A tryptophan, grouped with two methionines, a proline and a tyrosine, marked the binding site on the target, a DUF6194 domain-containing protein from Pseudomonadota. Its partner was an 82-residue helical minibinder. All structures and binding outcomes here were computed, not measured.

Target sequence: MPIPLDTVKQDILALGSDLHIDTTTPDLFFFRGQERTMPFATIVTRDSDYDTFSKLDAEGDFRLNMGLSRGEFEALFPNHVTRKALDASQFDYAIRDSFFPHPHYGRMRWVSVVNPDILYPQCLDFLHHAFERARR

Starting binder: MTKEEAYKKIEKIAKKNGLDFEEMLGIVFFKIFMGFNPSIFEKYKKKYGKKKLTKKQEEVIDEALDVFIEFLLDKYGGDDDD

Folding the sequences together gives this model.
């Protein structure tokens, strides 16, 4: 059963007391400490002018995006993820409950998952590690 | 790579290709921050969001983007390499 967005949001907020969430748009941007330029995780809740990859059409659809370490990312994607591979749609960005490199930021070792379910325990591990790497 | 080193490399790419450095950097910021930072993205979207680029210009921008991604990975990326 897919994990509800509100559950994911609360689980991320529970990682620590020094989180800041940017809610100026319908998408969610999670920062640690005083950092306000680069988040450690984001949640996209709808298609937009510049992000229609995941077909977030149904109520409750969302894409969880997380910055990974080199080791974590290479364990998921052992071949080099190039801009050409991302642009040529080598990955299915609309698949649910499956990891794929972030459509824009896979080269920055960002991973995405739409409506996580079976994969959610691993998402929690990735979120914990990303939060710990986002130093303050 | 430091921020200054990245900017110098991007400036060299701009000069080599007869492009304006400030414009190139703005387009790089627009492309990087669209999914990371709504405030930064909106700042650069207004000026560069509808700009049409030739295929050659896109290739040059991609080269500059690669440089800035390397800087961001050094600053914000995982620490497995150290």
């Amino acid at each position: 059963m897919p994990i509800p967005l509100d559950t994911v949001k609360q689980d991320i907020l529970a990682l620590g007391s020094d989180l800041h969430i940017d809610t100026t748009t319908p998408d969610l941007f999670f920062f640690r400490g005083q950092e306000r330029t680069m988040p450690f995780a984001t949640i996209v809740t709808r298609d937009s002018d510049y992000d229609t990859f995941s077909k977030l059409d149904a109520e409750g659809d969302f894409r969880l995006n997380m910055g990974l370490s080199r080791g974590e990312f290479e364990a998921l994607f052992p071949n080099h993820v190039t801009r050409k591979a991302l642009d040529a749609s080598q990955f299915d960005y609309a698949i649910r409950d499956s990891f794929f490199p972030h459509p824009h930021y896979g080269r920055m070792r960002w991973v995405s998952v739409v409506n996580p379910d079976i994969l959610y325990p691993q998402c929690l591990d990735f979120l914990h590690h990303a939060f710990e790497r986002a130093r303050r | 790579m430091t921020k200054e080193e990245a900017y110098k490399k991007i400036e060299k790419i701009a000069k080599k290709n007869g492009l304006d450095f400030e414009e190139m950097l703005g387009i790089v910021f627009f492309k990087i921050f669209m999914g990371f930072n709504p405030s930064i993205f909106e700042k650069y979207k207004k000026k560069y969001g509808k700009k049409k680029l030739t295929k050659k210009q896109e290739e040059v921008i991609d080269e500059a983007l690669d440089v800035f991604i390397e800087f961001l990975l050094d600053k914000y990326g995982g620490d497995d390499d150290d």

In the starting model, binder Phe36 reached from a loop into this hydrophobic cluster of target Met38, Pro39, Tyr105, Met108 and Trp110. The binder's fourth helix ran past target Arg83, Arg107 and Met108 and led into an acidic tail. Each mutant was built on and compared with the working design, the best binder up to that point.

The mutations F36L+Y76W were predicted to roughly match the working design and were not kept. In the binder's loop, Leu36 held all of the cluster except target Met108. On the fourth helix, Trp76 added a hydrogen bond to target Glu35 and packing against Thr37. Both changes may have been neutral, or they may have offset each other.

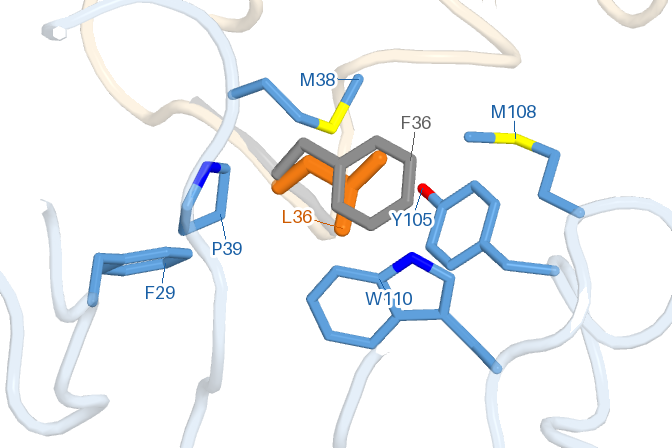
F36L beside target Met38, Pro39, Tyr105 and Trp110, with the old side chain gray, the new one orange and the target blue. Dashes in these pictures mark polar contacts in a single prediction; the text counts only contacts that most of the models share.

In silico, N37Q+D79Y lowered affinity sharply. Binder Asn37 had hydrogen-bonded to the backbone of target Arg36 and Thr37, whereas the longer glutamine reached only Arg36. In the tail, Tyr79 found new packing against target Arg133 and Arg136. Hydrogen bonds demand precise geometry, so the lengthened amide was a plausible cause.

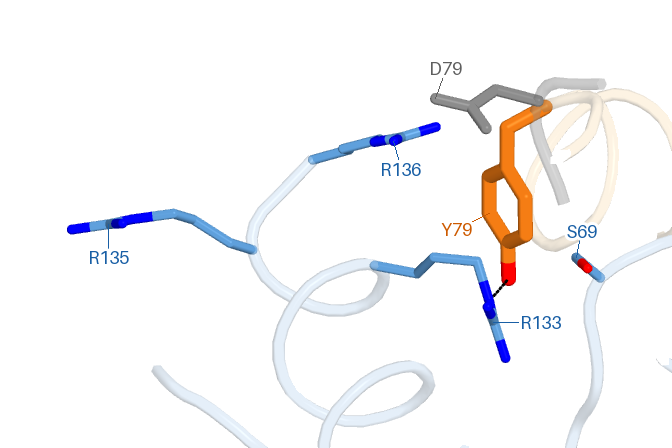
D79Y beside target Ser69, Arg133 and Arg136.

Next came M34G+E59K+L73I+Y76F, which lowered predicted affinity. Binder Gly34 gave up methionine's packing against target His104, Ile73 only grazed target Met108, and Phe76 lost target Glu35. Binder position 59 made no lasting contact with either side chain. The interface seemed to have thinned in several places at once.

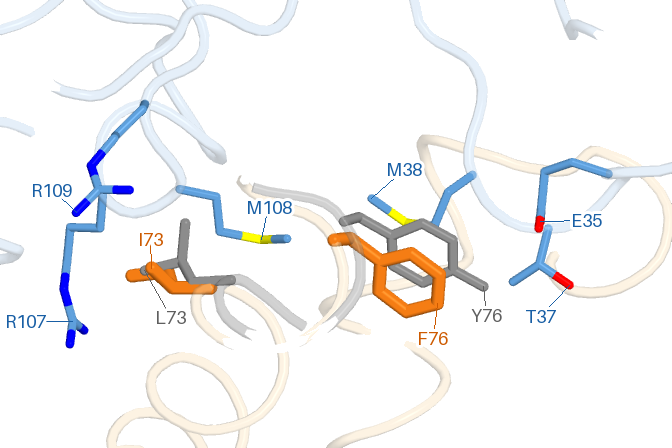
L73I+Y76F beside target Glu35, Met38 and Met108.

M34G+G35E+F36P+L73I was expected to make the binder stick far less tightly. The complex could not be modelled reliably, so its new contacts were unknown. Glycine allows backbone turns that other residues resist, and proline restricts them, so the binder loop that had met target Tyr105 and its neighbors may have been distorted.

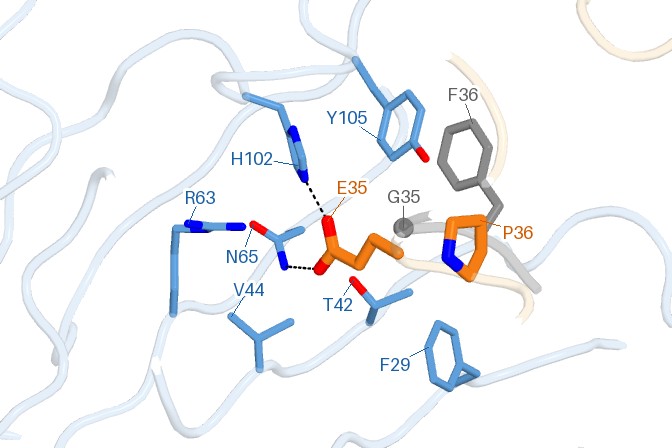
G35E+F36P with target Phe29, Thr42, His102 and Tyr105.

Per the model, F30G+F36V+P38A+L73I probably impaired recognition of the target. Binder Gly30 lost the packing against target Tyr50, and Val36 fell short of target Met108 and Trp110. Binder Ala38 kept target Phe29 but released Asp22 and Thr25. These smaller side chains presumably buried less surface.

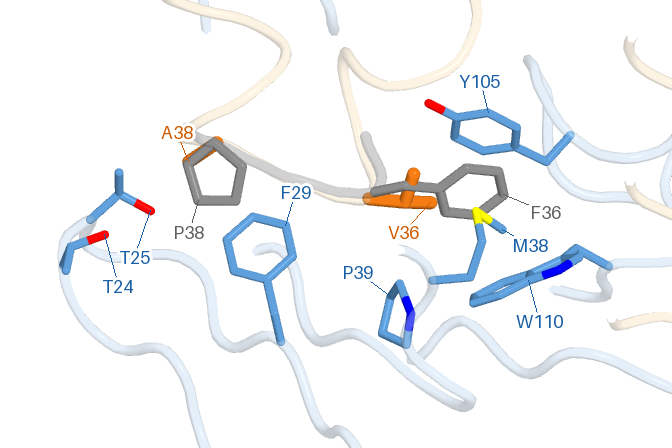
F36V+P38A beside target Phe29, Met38, Pro39 and Tyr105.

The set S39K+G78M+D79N+D82N was predicted to outperform the working design and replaced it. Where glycine had only brushed the surface, binder Met78 packed against target Gly67 and used its backbone to hydrogen-bond with Arg70 and Arg109. Binder Asn79 bonded to the same arginines, whereas the aspartate had held no stable contact. Binder Lys39 and Asn82 touched little or nothing, suggesting that the gain came from anchoring the start of the tail, although no mutation was tested alone.

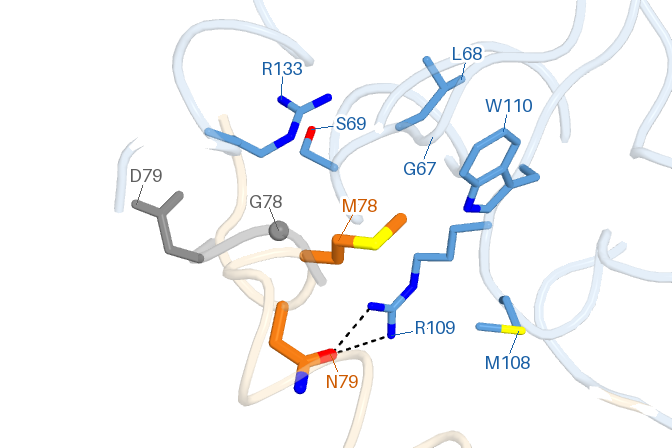
G78M+D79N beside target Gly67, Ser69 and Arg109.

In silico, I32L+D62Y+D66W+Y76E reduced affinity greatly. Binder Asp62 had formed a salt bridge with target Arg107, and Asp66 with both Arg83 and Arg107. Their aromatic replacements offered only packing. Binder Glu76 traded target Glu35 and Met38 for a salt bridge with Arg36, while Leu32 preserved the backbone bond to target Tyr105. The lost aspartate pairings were a likely cost.

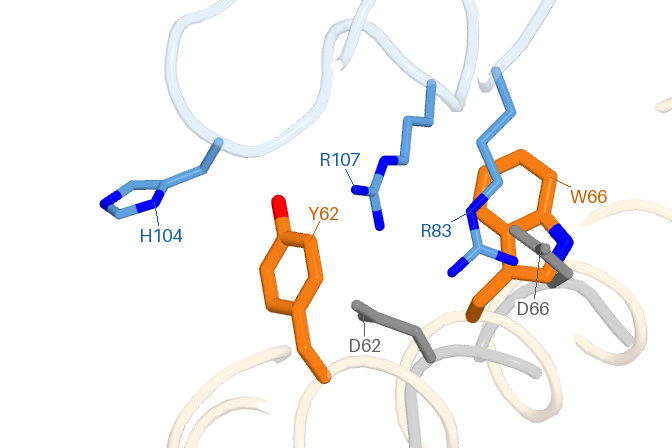
D62Y+D66W beside target Arg83, His104 and Arg107.

With F36V+N37T, predicted affinity fell far below that of the working design. Of the whole cluster, binder Val36 retained only target Pro39, and the new threonine lost asparagine's bonds to the target backbone. Both replacements were short and branched close to the main chain, and apparently lacked the necessary reach.

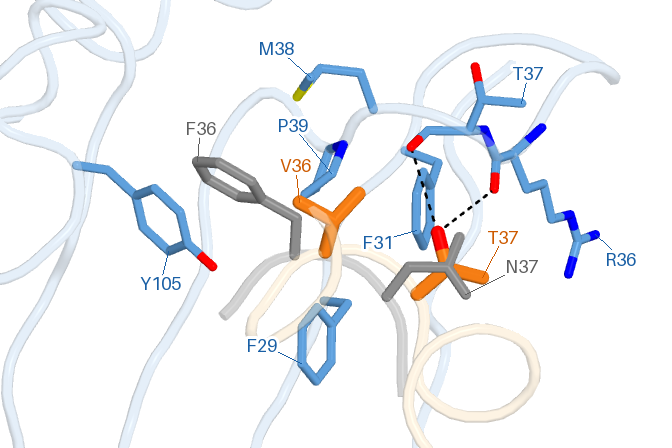
F36V+N37T beside target Arg36, Thr37, Met38 and Pro39.

F36W+I69V made the modelled binder hold much less tightly. Binder Trp36 touched the same residues as phenylalanine had, while Val69 on the fourth helix lost target Arg107. Nearby, binder Phe33 lost target Met38 and binder Pro38 lost target Thr25, hinting that the larger ring displaced its neighbors.

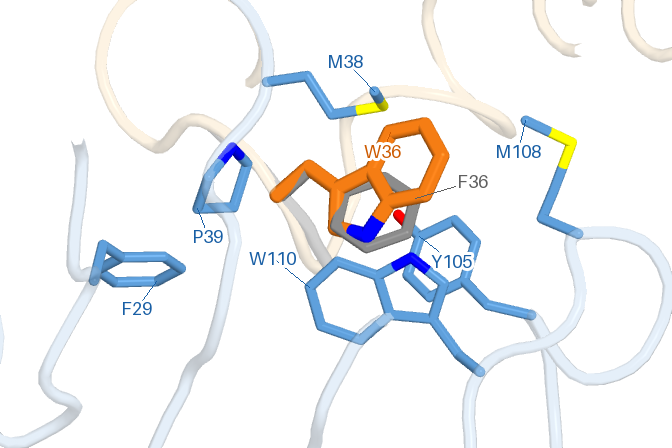
F36W beside target Met38, Tyr105, Met108 and Trp110.

According to the model, M34Q+P38L probably impaired recognition severely. Binder Gln34 still lay against target Tyr50 and His104, but Leu38, at the start of the third helix, lost target Thr25. Binder Phe33 also came away from target Thr37 and Met38. Removing the rigid proline may have unsettled the adjoining loop, and polar glutamine may have suited the aromatic surface less well.

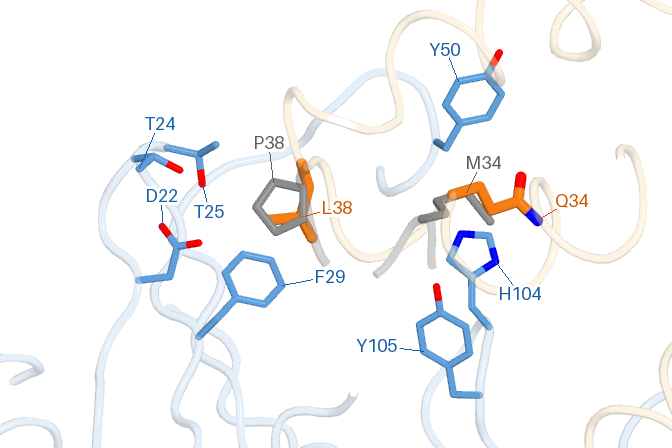
M34Q+P38L beside target Thr25, Phe29, Tyr50 and His104.

The pair I32L+M78L was predicted to underperform the working design. Binder Leu32 kept the backbone bond to target Tyr105. In the tail, Leu78 still bonded to target Arg109 but lost Gly67 and Arg70. Flexible, unbranched methionine perhaps seated the tail in a way that leucine could not.

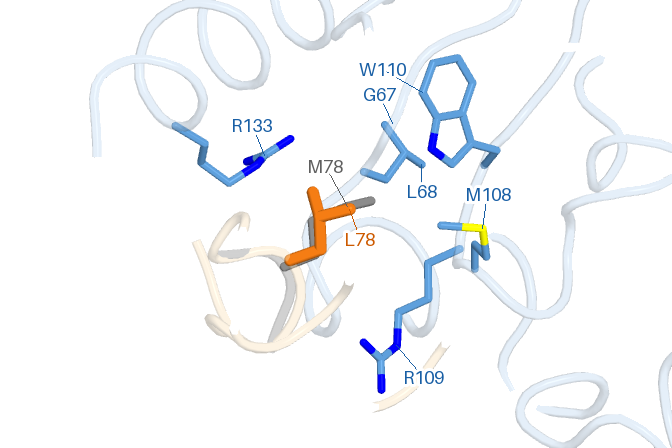
M78L beside target Gly67, Leu68 and Arg109.

In silico, L65S+L73I lowered affinity. On the fourth helix, the small, polar Ser65 lost leucine's packing against target Arg107, and binder Asp62 lost its backbone hydrogen bond with that residue. Binder Ile73 still met target Met108, so a looser hold on the arginine was one reasonable explanation.

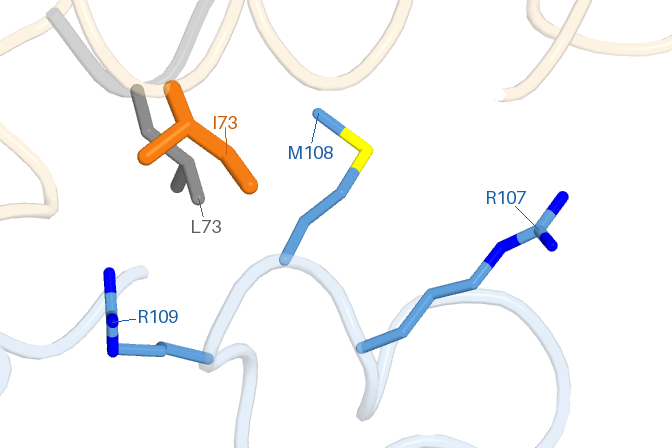
L73I beside target Arg107, Met108 and Arg109.

For M78K+N79D, computed affinity lay below that of the working design. Binder Lys78 gave up methionine's contacts and merely skimmed target Ser69 and Arg133. Binder Asp79 bonded to the backbone of target Arg70 but no longer to Arg109. A positive lysine was probably a poor fit among these arginines.

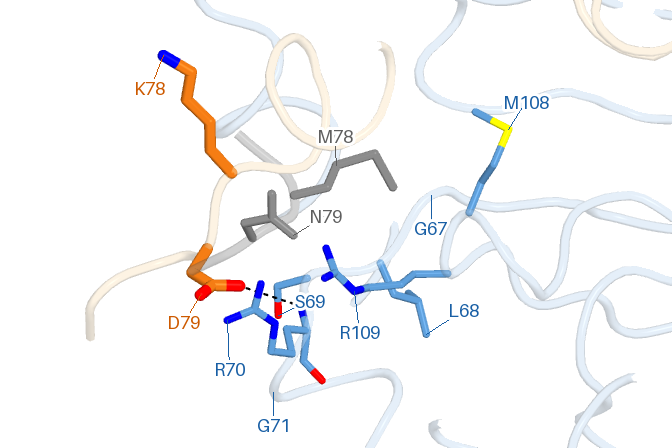
M78K+N79D beside target Gly67, Ser69, Arg70 and Arg109.

F36L+D80E was expected to make the binder stick more tightly, and this mutant became the working design. Binder Leu36 again held the cluster apart from target Met108, against which binder Ile32 now packed. Binder Glu80 kept aspartate's backbone bond to target Arg70 and its salt bridge with Arg136. The contacts did not clearly explain the gain, and the earlier neutral result with F36L involved a different partner mutation and tail, so neither change could take sole credit.

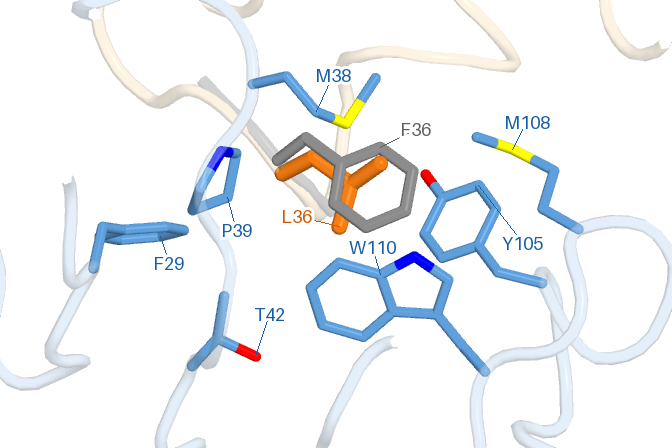
F36L beside target Met38, Pro39, Tyr105 and Met108.

Per the model, K50Y+D62E+I69A+Y76Q probably weakened recognition. Binder Glu62 preserved the bonds to target Arg107, but Ala69 no longer reached that arginine, and binder Gln76 lost tyrosine's hydrogen bond and packing with target Glu35. The binder's new Tyr50 found no lasting partner. Reduced packing along the fourth helix may have been responsible.

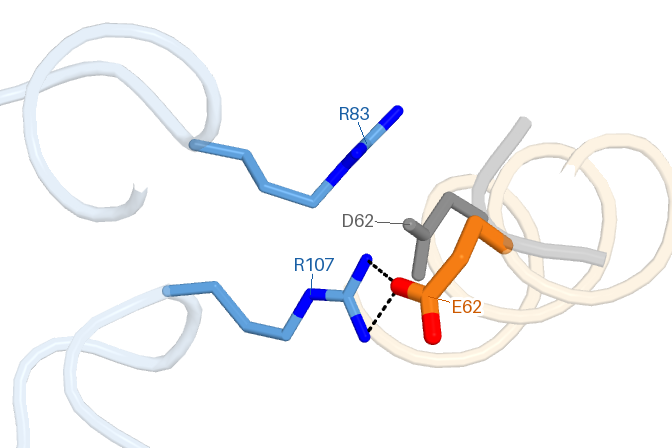
D62E beside target Arg83 and Arg107.

The set L36F+N37Y+D62N+L73D was predicted to trail the working design by a wide margin. Binder Phe36 regained target Met108, but Tyr37 lost the bond to the backbone of target Arg36. Neutral Asn62 could hydrogen-bond to target Arg107 but not form a salt bridge. Binder Asp73 exchanged packing against target Met108 for a salt bridge with Arg109, which apparently did not make up for the losses.

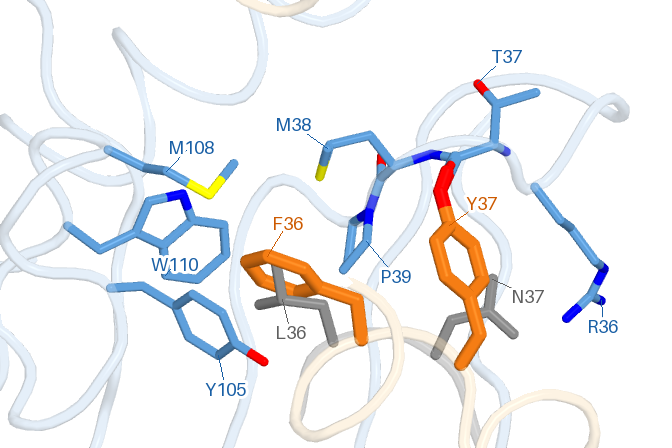
L36F+N37Y beside target Arg36, Thr37, Met38 and Met108.

In silico, F33H+G35H+L36W+E80W cut affinity steeply. Binder His33 lost phenylalanine's packing against target Thr37 and Met38, and Trp80 in the tail lost the bonds to target Arg70 and Arg136. Binder His35 added packing against target Asp51, His104 and Tyr105, and Trp36 spanned the whole cluster. Touching more of the target with this loop did not ensure a better predicted fit.

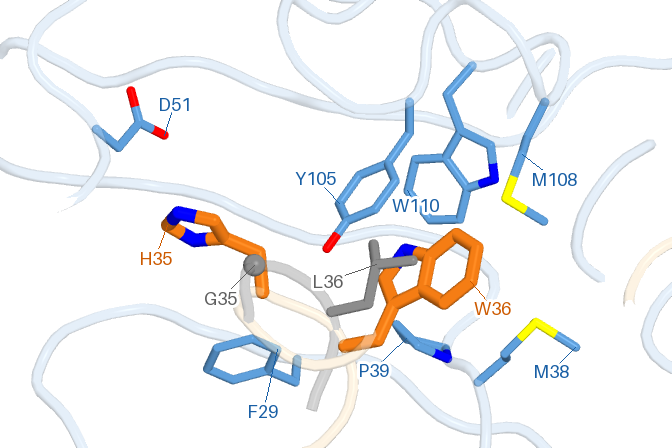
G35H+L36W beside target Met38, Asp51, Tyr105 and Trp110.

The best design overall carried F36L+S39K+G78M+D79N+D80E+D82N. It was predicted to bind far better than the starting binder, and its interface was modelled with confidence.

Final binder: MTKEEAYKKIEKIAKKNGLDFEEMLGIVFFKIFMGLNPKIFEKYKKKYGKKKLTKKQEEVIDEALDVFIEFLLDKYGMNEDN

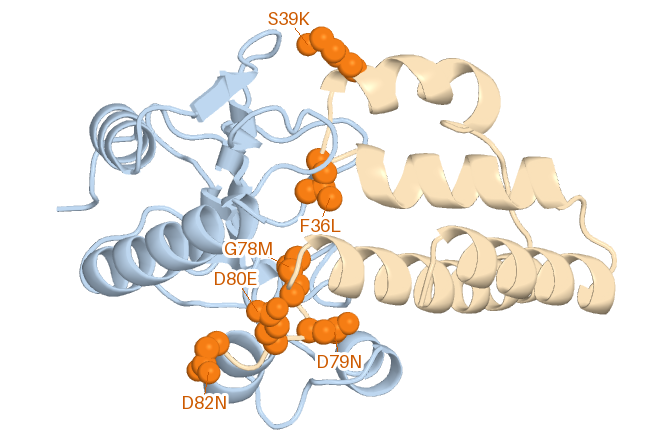
The final complex, with the target pale blue, the binder pale orange and side chains that differ from the start as orange spheres.

Because every mutant combined mutations, the preferences of single positions remained inferences. In the binder's central loop, the predictions favored leucine or phenylalanine at 36 for the target's hydrophobic cluster, flanked by Gly35, by Asn37 bonding to the target backbone, and by Pro38. Just before the loop, they favored hydrophobic Phe30, Phe33 and Met34.

Along the fourth helix, the predictions favored acidic side chains at 62 and 66 for target Arg107 and Arg83, sizable aliphatic ones at 65, 69 and 73 for target Arg107 and Met108, and an aromatic hydrogen-bond donor at 76 for target Glu35. In the tail, they favored Met78, Asn79 and an acidic residue at 80, together engaging target Gly67, Arg70, Arg109 and Arg136. They disfavored designs with valine, proline or tryptophan at binder position 36, replacements for Asn37 or Leu73, aromatic rings in place of salt bridges, or leucine or lysine in place of Met78.